The target is an ester cyclase from Pseudonocardiaceae: MTGAQLVKHITEKVVNQGDLSIVYDLFASDYVAHKTGMSLPRGPEAFKMSVRQWRDAFPDYRVVIEDVFESGDLVTSRYVAEGTHLGALMGIPPSEKGFKITGTEVHRVADGKVAESWLADDIPRLLSDLGILAPVNTRPGQWT

The starting design is an 84-residue minibinder: MKSKRKYRFILVDVETGEAYQMEVSAESLSKFLGVDAEELVKKFDEAAKAGTNNPEDLLIEYLNAMSFFFGRPMELYVDFKPLN

Here is the predicted structure of the unmutated complex.
Amino acid sequence: MTGAQLVKHITEKVVNQGDLSIVYDLFASDYVAHKTGMSLPRGPEAFKMSVRQWRDAFPDYRVVIEDVFESGDLVTSRYVAEGTHLGALMGIPPSEKGFKITGTEVHRVADGKVAESWLADDIPRLLSDLGILAPVNTRPGQWT
Amino acid sequence: MKSKRKYRFILVDVETGEAYQMEVSAESLSKFLGVDAEELVKKFDEAAKAGTNNPEDLLIEYLNAMSFFFGRPMELYVDFKPLN
């Protein structure tokens, strides 16, 4: 299985279908995902939990890979993702609104497994589409 | 039902100072954190009585997850007095 095939397989089976039973087979034991200099806890369990939480919030969540590129041990994917906010999202009650966002991921593949990922997704667009965050003009000290 | 309590959470982008509010339920938060909802509410009641809006250690994990979700370093403030 090529790196590109591995990424497509994970997207369909784990992310789109919610098959968490294969996560430890497809991800390195020291796997880590990064986003803008921040990281999930190491190991596949954090990723497995995030997929569970996403699908609980968006039962119809679906990712379509638009492009995938492989160079050496790196795989880059560009995707469109959508879903409907029908369950709780990180403590936020369901809004029943839909979202559609784009994203890009880079994965490093080692020994037939995903070892490291760098995520760039359009979470501000997701939150705007869902209407679940409201800007405020209140500074932190004003409510104490 | 104590698990039906709702709380105002304020997230502040550390780099821009922009602030956002959201409504969080004790039931949904307890499921996210993997803790008992009644114990969570009890801790929040104690924080409200003390007059603080500082997160507990439990909310530090929530803040880290939220910062990762946003892709930006965030600060979290909670009005521990429930909305309902």

The site combines target helix residues Trp54, Ile123, Pro124 and Leu127 with loops around Lys35, Met90 and Leu133 to Trp143. The binder's second strand pairs with the backbone of target Ala134 and Val136, while its third helix lies against Met90 and the neighbouring hydrophobic patch. All structures and binding outcomes here come from computation, not measurement.

Problem: Is Leu29→Phe + Ala65→Arg worth pursuing as a first step?

Solution: No, it is predicted to bind worse and is dropped. Binder helix residues Leu29 and Ala65 only graze target Gly91 and Met90, respectively. Larger side chains may crowd that loop, but the variant has no reliable pose to inspect.

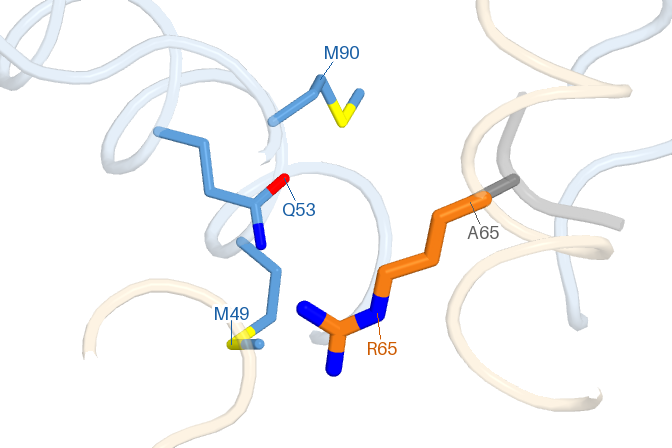
Ala65→Arg is shown with the old side chain gray, the new one orange, and target Met49, Gln53 and Met90 blue. The close-ups each come from a single predicted structure, whose polar contacts are dashed; some don't hold up in repeat predictions, and the text doesn't count them.

Problem: How should Ala19→Ser + Tyr62→Gly rank against the starting design?

Solution: Far below it in predicted binding, with no dependable pose. Binder Ala19 pairs with target Val136, while Tyr62 rests on target Met90 and hydrogen-bonds to its backbone. Glycine removes that side chain and may loosen the third helix, though serine could also contribute.

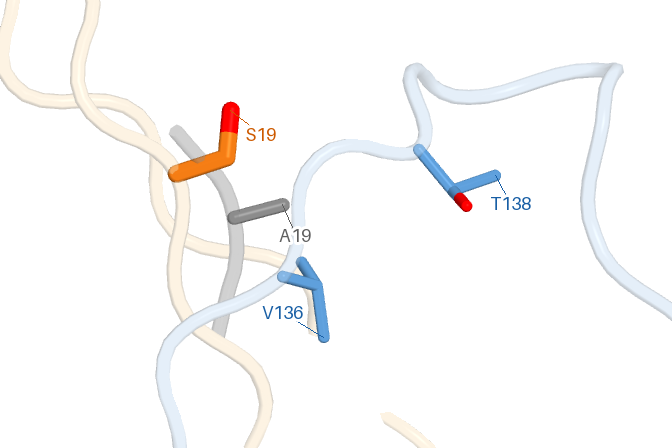
Ala19→Ser is shown with target Val136 and Thr138.

Problem: Is Val12→Trp + Pro73→Leu predicted to improve on the start?

Solution: No, it is a large setback. On the binder's first strand, Val12 meets target Pro140, while loop residue Pro73 brushes target Met38. Tryptophan may be too bulky, or the loop may need proline's rigidity; no clear pose settles the matter.

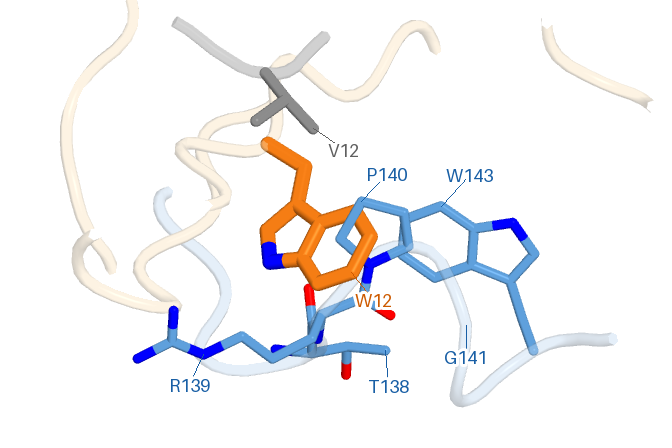
Val12→Trp, laid onto the earlier pose, appears with target Thr138, Pro140 and Trp143.

Problem: Would Gln21→Ile + Ser25→Arg + Gly71→Ala strengthen the binder's grip?

Solution: No, the predicted grip weakens sharply and the pose becomes uncertain. The original residues hydrogen-bond through their backbones to target Ala134, Gly91 and Thr36, respectively. New side chains could disturb that geometry, but none can be singled out.

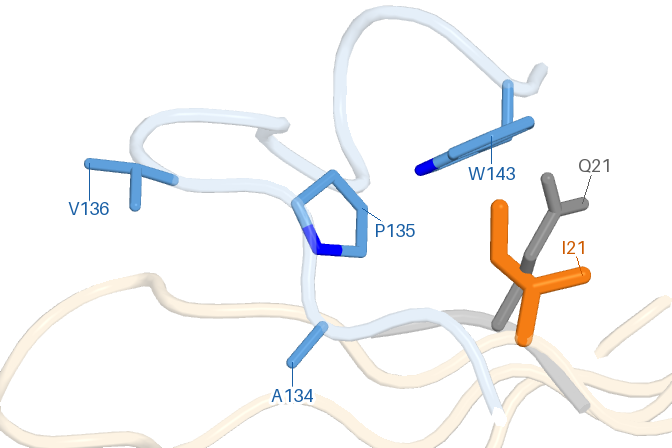
Gln21→Ile is shown with target Ala134, Pro135 and Val136.

Problem: Should I worry that Ile10→Lys + Phe70→Leu might wreck binding?

Solution: No, predicted binding is about the same, and the start is retained. Binder Lys10 keeps isoleucine's contact with target Trp143 and adds a hydrogen bond to Thr138. Binder position 70 trades target Leu127 and Leu133 for Ile123 and Pro124, while second-strand contacts with target Gly91 disappear. Gains and losses may cancel.

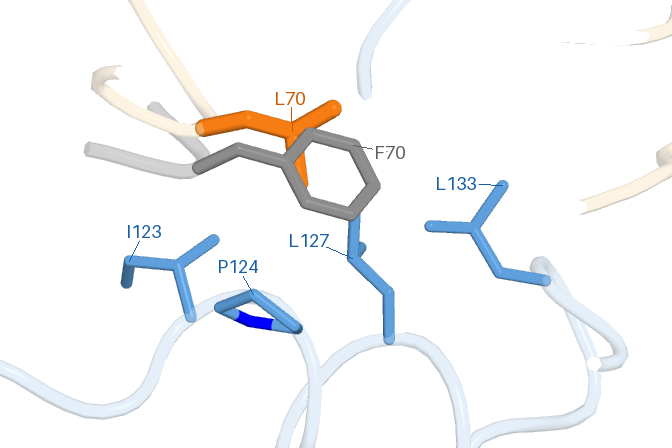
Phe70→Leu is shown with target Ile123, Pro124, Leu127 and Leu133.

Problem: Does Ser28→Thr + Phe68→Asn leave binding unchanged?

Solution: No, predicted binding rises greatly, and both mutations are kept. In the binder's first helix, Thr28 has an extra methyl group and reaches target Ile92 as well as Gly91. Asn68 only skims target Lys35, Met38 and Leu40, where phenylalanine packed. Better packing at 28 or relieved crowding at 68 could explain the gain.

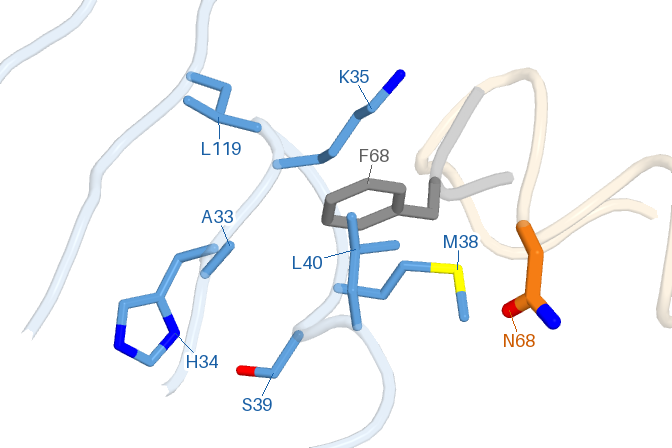
Phe68→Asn is shown with target Lys35, Met38, Ser39 and Leu40.

Problem: Is Ser67→Arg + Phe69→Val worth pursuing?

Solution: Not for predicted binding, which hardly changes, so neither is kept. Binder position 67 grazes target Met38 either way. Val69 retains target Met90 but loses phenylalanine's contacts with Trp54, Leu89, Ile123 and Leu127. Binder Arg72 gains contact with target Thr36, yet the contacts do not readily explain the tie.

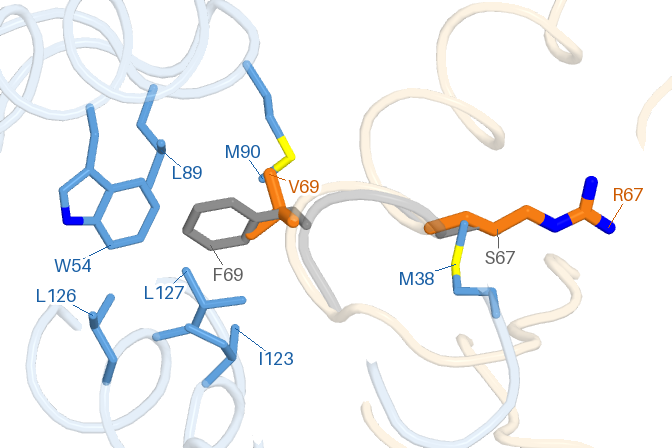
Phe69→Val + Ser67→Arg is shown with target Met38, Trp54, Met90 and Leu127.

Problem: How should Phe32→Pro + Met66→His rank against the best design so far?

Solution: Far below it in predicted binding. Both original residues lie against target Met90; His66 stays there, while Pro32 meets target Gly91 instead. Binder Phe69 also loses target Ile123 and Leu127. Proline may distort the first helix, and polar histidine may suit methionine poorly.

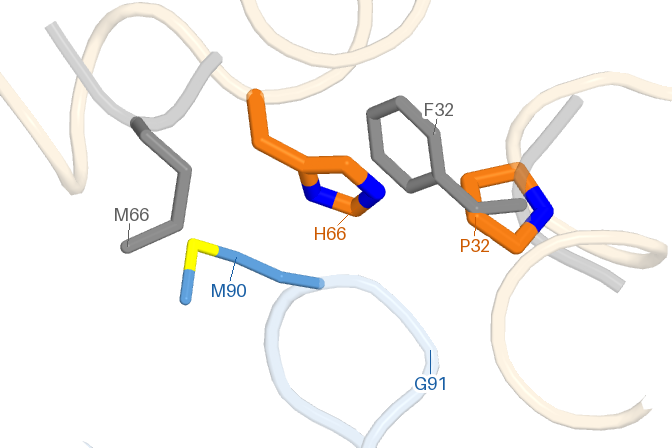
Met66→His + Phe32→Pro appears with target Met90 and Gly91, the old binder laid onto the new pose.

Problem: Is Asn68→Ile + Arg72→His predicted to be an improvement?

Solution: No, it is roughly equal and is not adopted. Binder Ile68 stays as peripheral as asparagine, and His72 preserves arginine's hydrogen bond to target Thr36 and contact with Gly37, which may explain the tolerance.

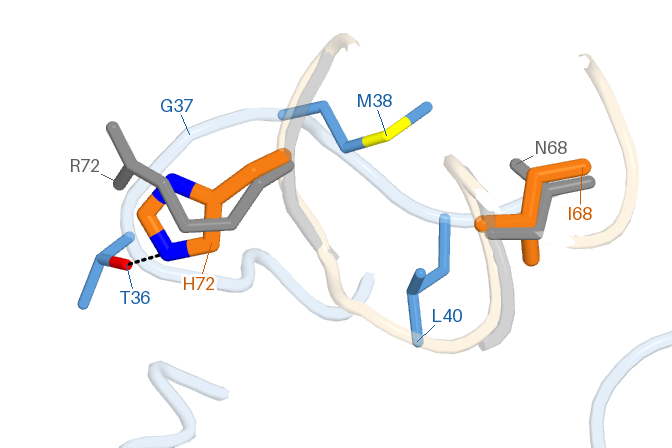
Arg72→His + Asn68→Ile is shown with target Thr36, Gly37, Met38 and Leu40.

Problem: Would Asn68→Trp + Tyr77→Ile strengthen the grip?

Solution: No, the modelled grip is much weaker. Binder Trp68 presses against target Leu40 and Ser50, while target Trp143 loses both third-strand position 77 and Ile10 of the binder. Bulk at 68, lost packing around Trp143, or both may be responsible.

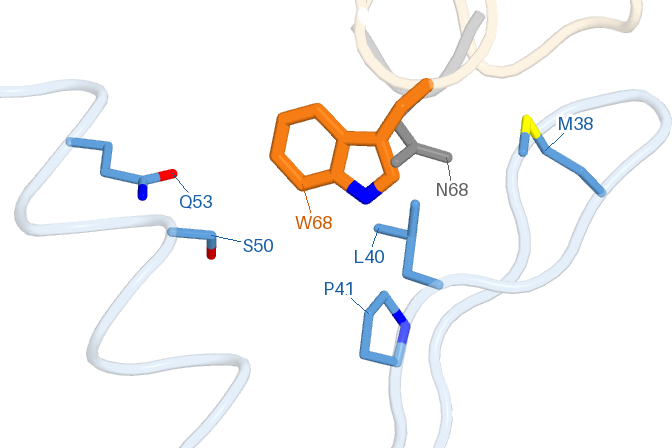
Asn68→Trp is shown with target Met38, Leu40 and Ser50.

Problem: Should I worry that Tyr20→Trp + Asn53→Thr might spoil binding?

Solution: No, binding is expected to improve, and both are carried forward. On the binder's second strand, Trp20 keeps tyrosine's contacts with target Pro124 and Leu133 and adds Ala134. Binder loop residue Thr53 settles against target Trp143, which asparagine only brushed. Either addition of nonpolar surface could help.

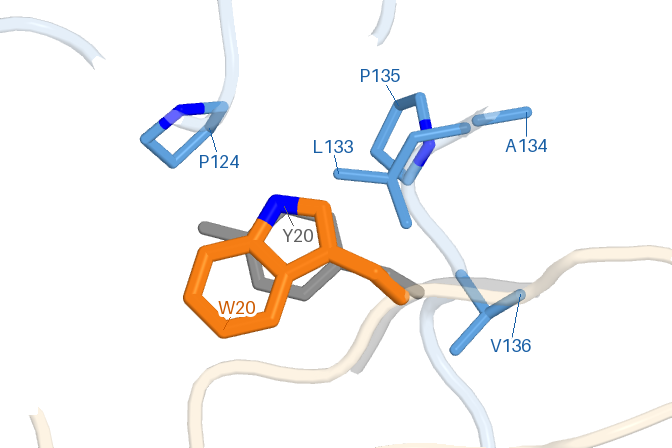
Tyr20→Trp is shown with target Pro124, Leu133 and Ala134.

Problem: Does Met66→Leu + Phe70→Ile leave binding unchanged?

Solution: No, predicted binding goes up, giving a new best design so far. Binder Leu66 still covers target Met90, and Ile70 keeps target Pro124 and Leu127 while releasing Leu133. These branched side chains may seat the helix better, and binder Arg72 gains a hydrogen bond to the backbone of target Thr36.

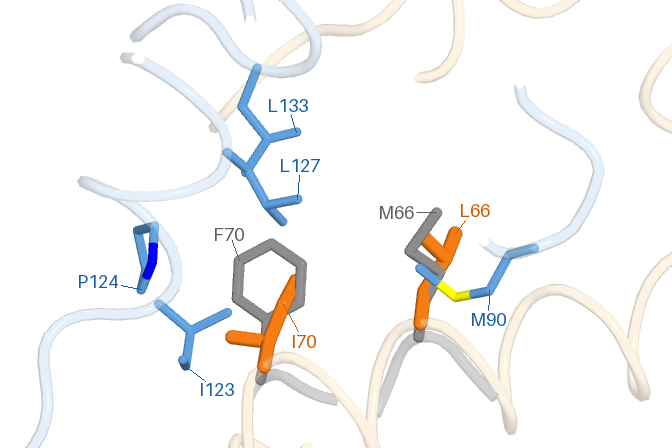
Phe70→Ile + Met66→Leu is shown with target Met90, Pro124 and Leu127.

Problem: Is Glu15→Arg + Ile70→Lys worth pursuing?

Solution: No, it is predicted to bind far worse. The pose shifts, with binder Lys70 leaving target Pro124 and Leu127 for Gly37, and binder loop position 15 losing its faint touch on Gly37. The hydrophobic patch probably disfavors a charge, though this step does not isolate lysine.

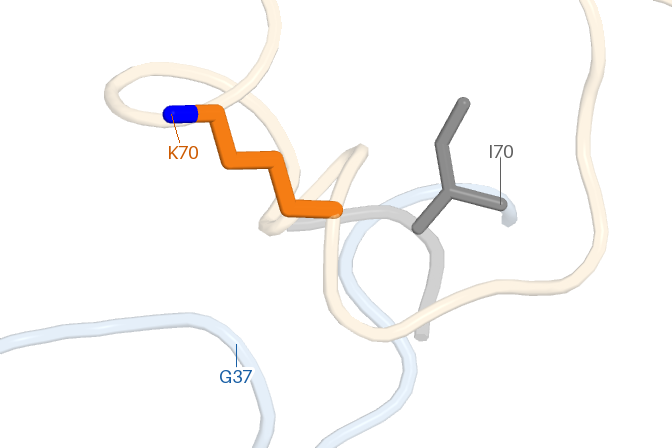
Ile70→Lys appears with target Gly37, the old binder laid onto the new pose.

Problem: How should Glu23→Asp + Asp79→Asn + Phe80→Tyr rank against the best design so far?

Solution: Above it in predicted binding, so all three are kept. On the binder's third strand, Asn79 gains contact with target Trp143, perhaps because a neutral amide suits the ring better than a carboxylate. Positions 23 and 80 make no lasting target contact before or after, but could act indirectly.

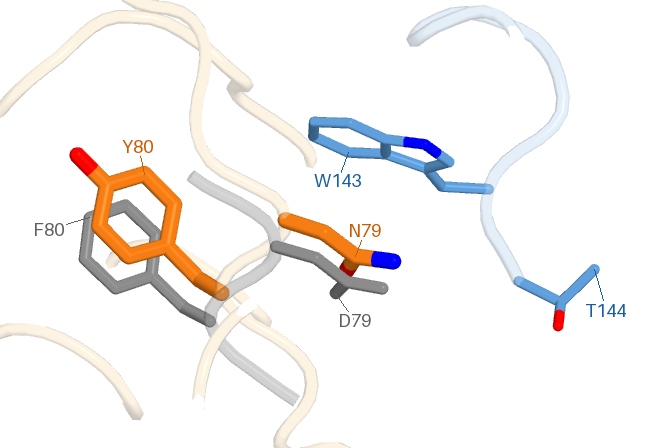
Asp79→Asn + Phe80→Tyr is shown with target Trp143 and Thr144.

Problem: Is Ala65→Met + Ile70→Leu predicted to be an improvement?

Solution: No, it is a step backward. Binder position 65 still meets target Met90, and Leu70 adds target Ile123 to Pro124 and Leu127. These contacts do not explain the decline.

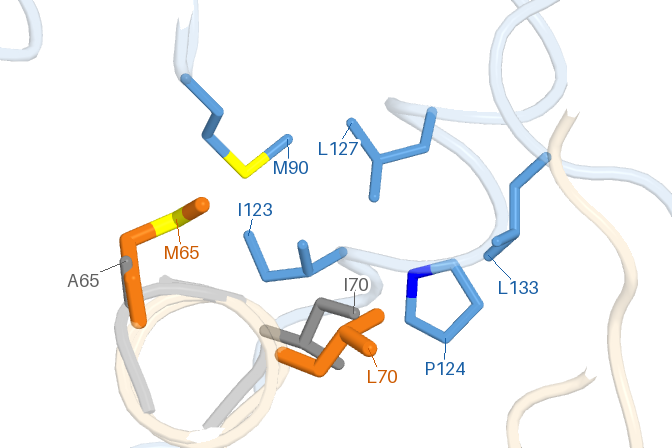
Ile70→Leu + Ala65→Met is shown with target Met90, Ile123, Pro124 and Leu127.

Problem: Would Leu11→Glu + Phe69→Tyr strengthen the grip?

Solution: No, the predicted grip is far weaker, with no convincing pose. Binder Leu11 grazes target Leu133, while Phe69 nestles among target Trp54, Leu89, Met90, Ile123 and Leu127. A hydroxyl may be costly in that pocket, or glutamate may destabilize the first strand.

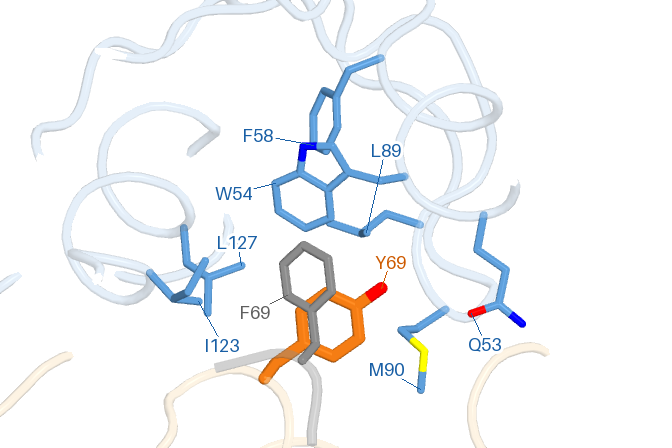
Phe69→Tyr is shown with target Trp54, Leu89, Met90 and Ile123.

Problem: Should I worry about what Trp20→Tyr + Thr28→Glu + Ile70→Phe does to binding?

Solution: Yes, binding is predicted to worsen. Binder Tyr20 keeps tryptophan's partners, and Phe70 regains target Leu133. Glu28 reaches target Pro93 but lacks threonine's hydrogen bond to the Gly91 backbone. That loss may matter, as may binder Met22 and Phe69 leaving target Leu133 and Met90, respectively.

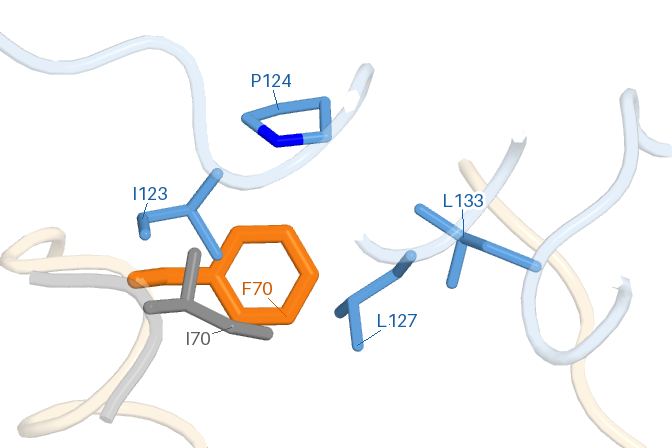
Ile70→Phe is shown with target Pro124, Leu127 and Leu133.

Problem: Does Gln21→Lys + Phe69→Leu leave binding unchanged?

Solution: No, predicted binding goes down. Binder Lys21 keeps the pairing with target Ala134 but loses glutamine's hydrogen bond to the Asn137 backbone. Leu69 gives up target Gln53, Ile123 and Leu127. Because valine at 69 is tolerated in an earlier step, smaller size alone is a doubtful explanation.

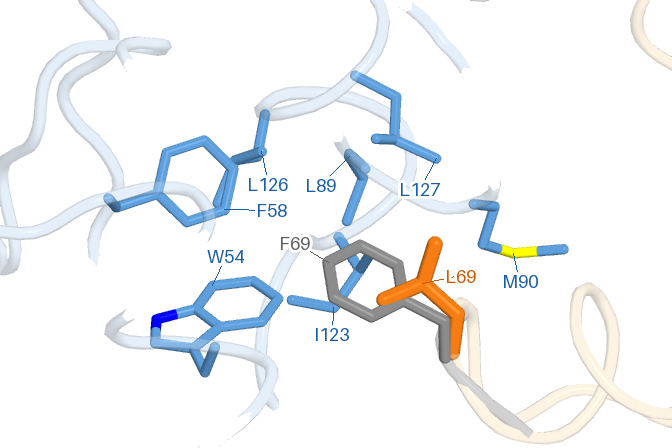
Phe69→Leu is shown with target Trp54, Met90, Ile123 and Leu127.

Problem: Is Met22→Trp + Gly71→Gln + Pro73→Asn worth pursuing?

Solution: No, it is predicted to bind far worse and finds no trustworthy pose. Binder Met22 fits against target Ile132 and Leu133, where tryptophan may be too large. Replacing Gly71 and Pro73 could also reshape the binder loop beside target Thr36 and Gly37.

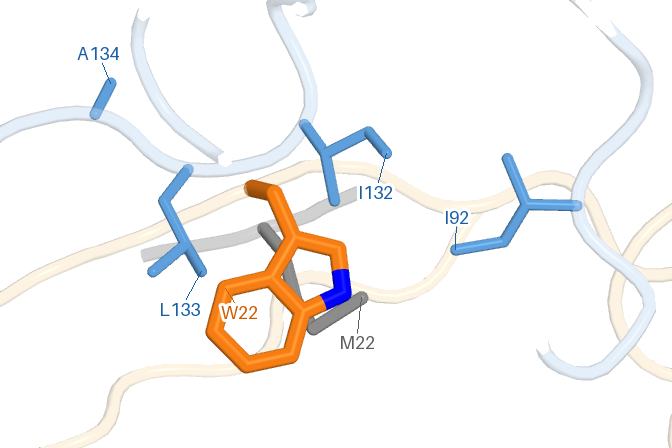
Met22→Trp, laid onto the earlier pose, appears with target Ile92, Ile132 and Leu133.

The best design overall carries Tyr20→Trp + Glu23→Asp + Ser28→Thr + Asn53→Thr + Met66→Leu + Phe68→Asn + Phe70→Ile + Asp79→Asn + Phe80→Tyr. It has a confidently modelled interface and is predicted to bind far better than the start.

Its sequence is: MKSKRKYRFILVDVETGEAWQMDVSAETLSKFLGVDAEELVKKFDEAAKAGTTNPEDLLIEYLNALSNFIGRPMELYVNYKPLN

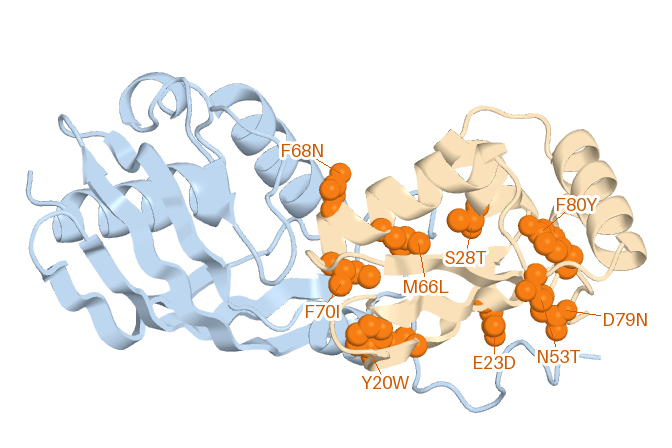
The final complex shows the target in pale blue and the binder in pale orange, with side chains that differ from the start as orange spheres.

The predictions favor a hydrophobic face on the binder's third helix: Tyr62, Ala65 and Leu66 around target Met90, supported by binder Phe32, with Phe69 in the target's Trp54 pocket and Ile70 on target Pro124 and Leu127. On the second strand, they favor nonpolar Trp20 and Met22 around target Leu133, with Gln21 hydrogen-bonding to the target backbone. Compact Thr28 suits target Gly91 and Ile92, while binder Ile10, Thr53 and Asn79 offer uncharged contacts to target Trp143. Position 68 fares well with a modest side chain that makes little contact.

The predictions disfavor variants with charge at binder position 70, bulky rings at 12, 22 or 68, glycine or proline introduced into the contact helices, or replacements for loop residues Gly71 and Pro73. Since every step combines mutations, each of these single-position preferences remains an inference.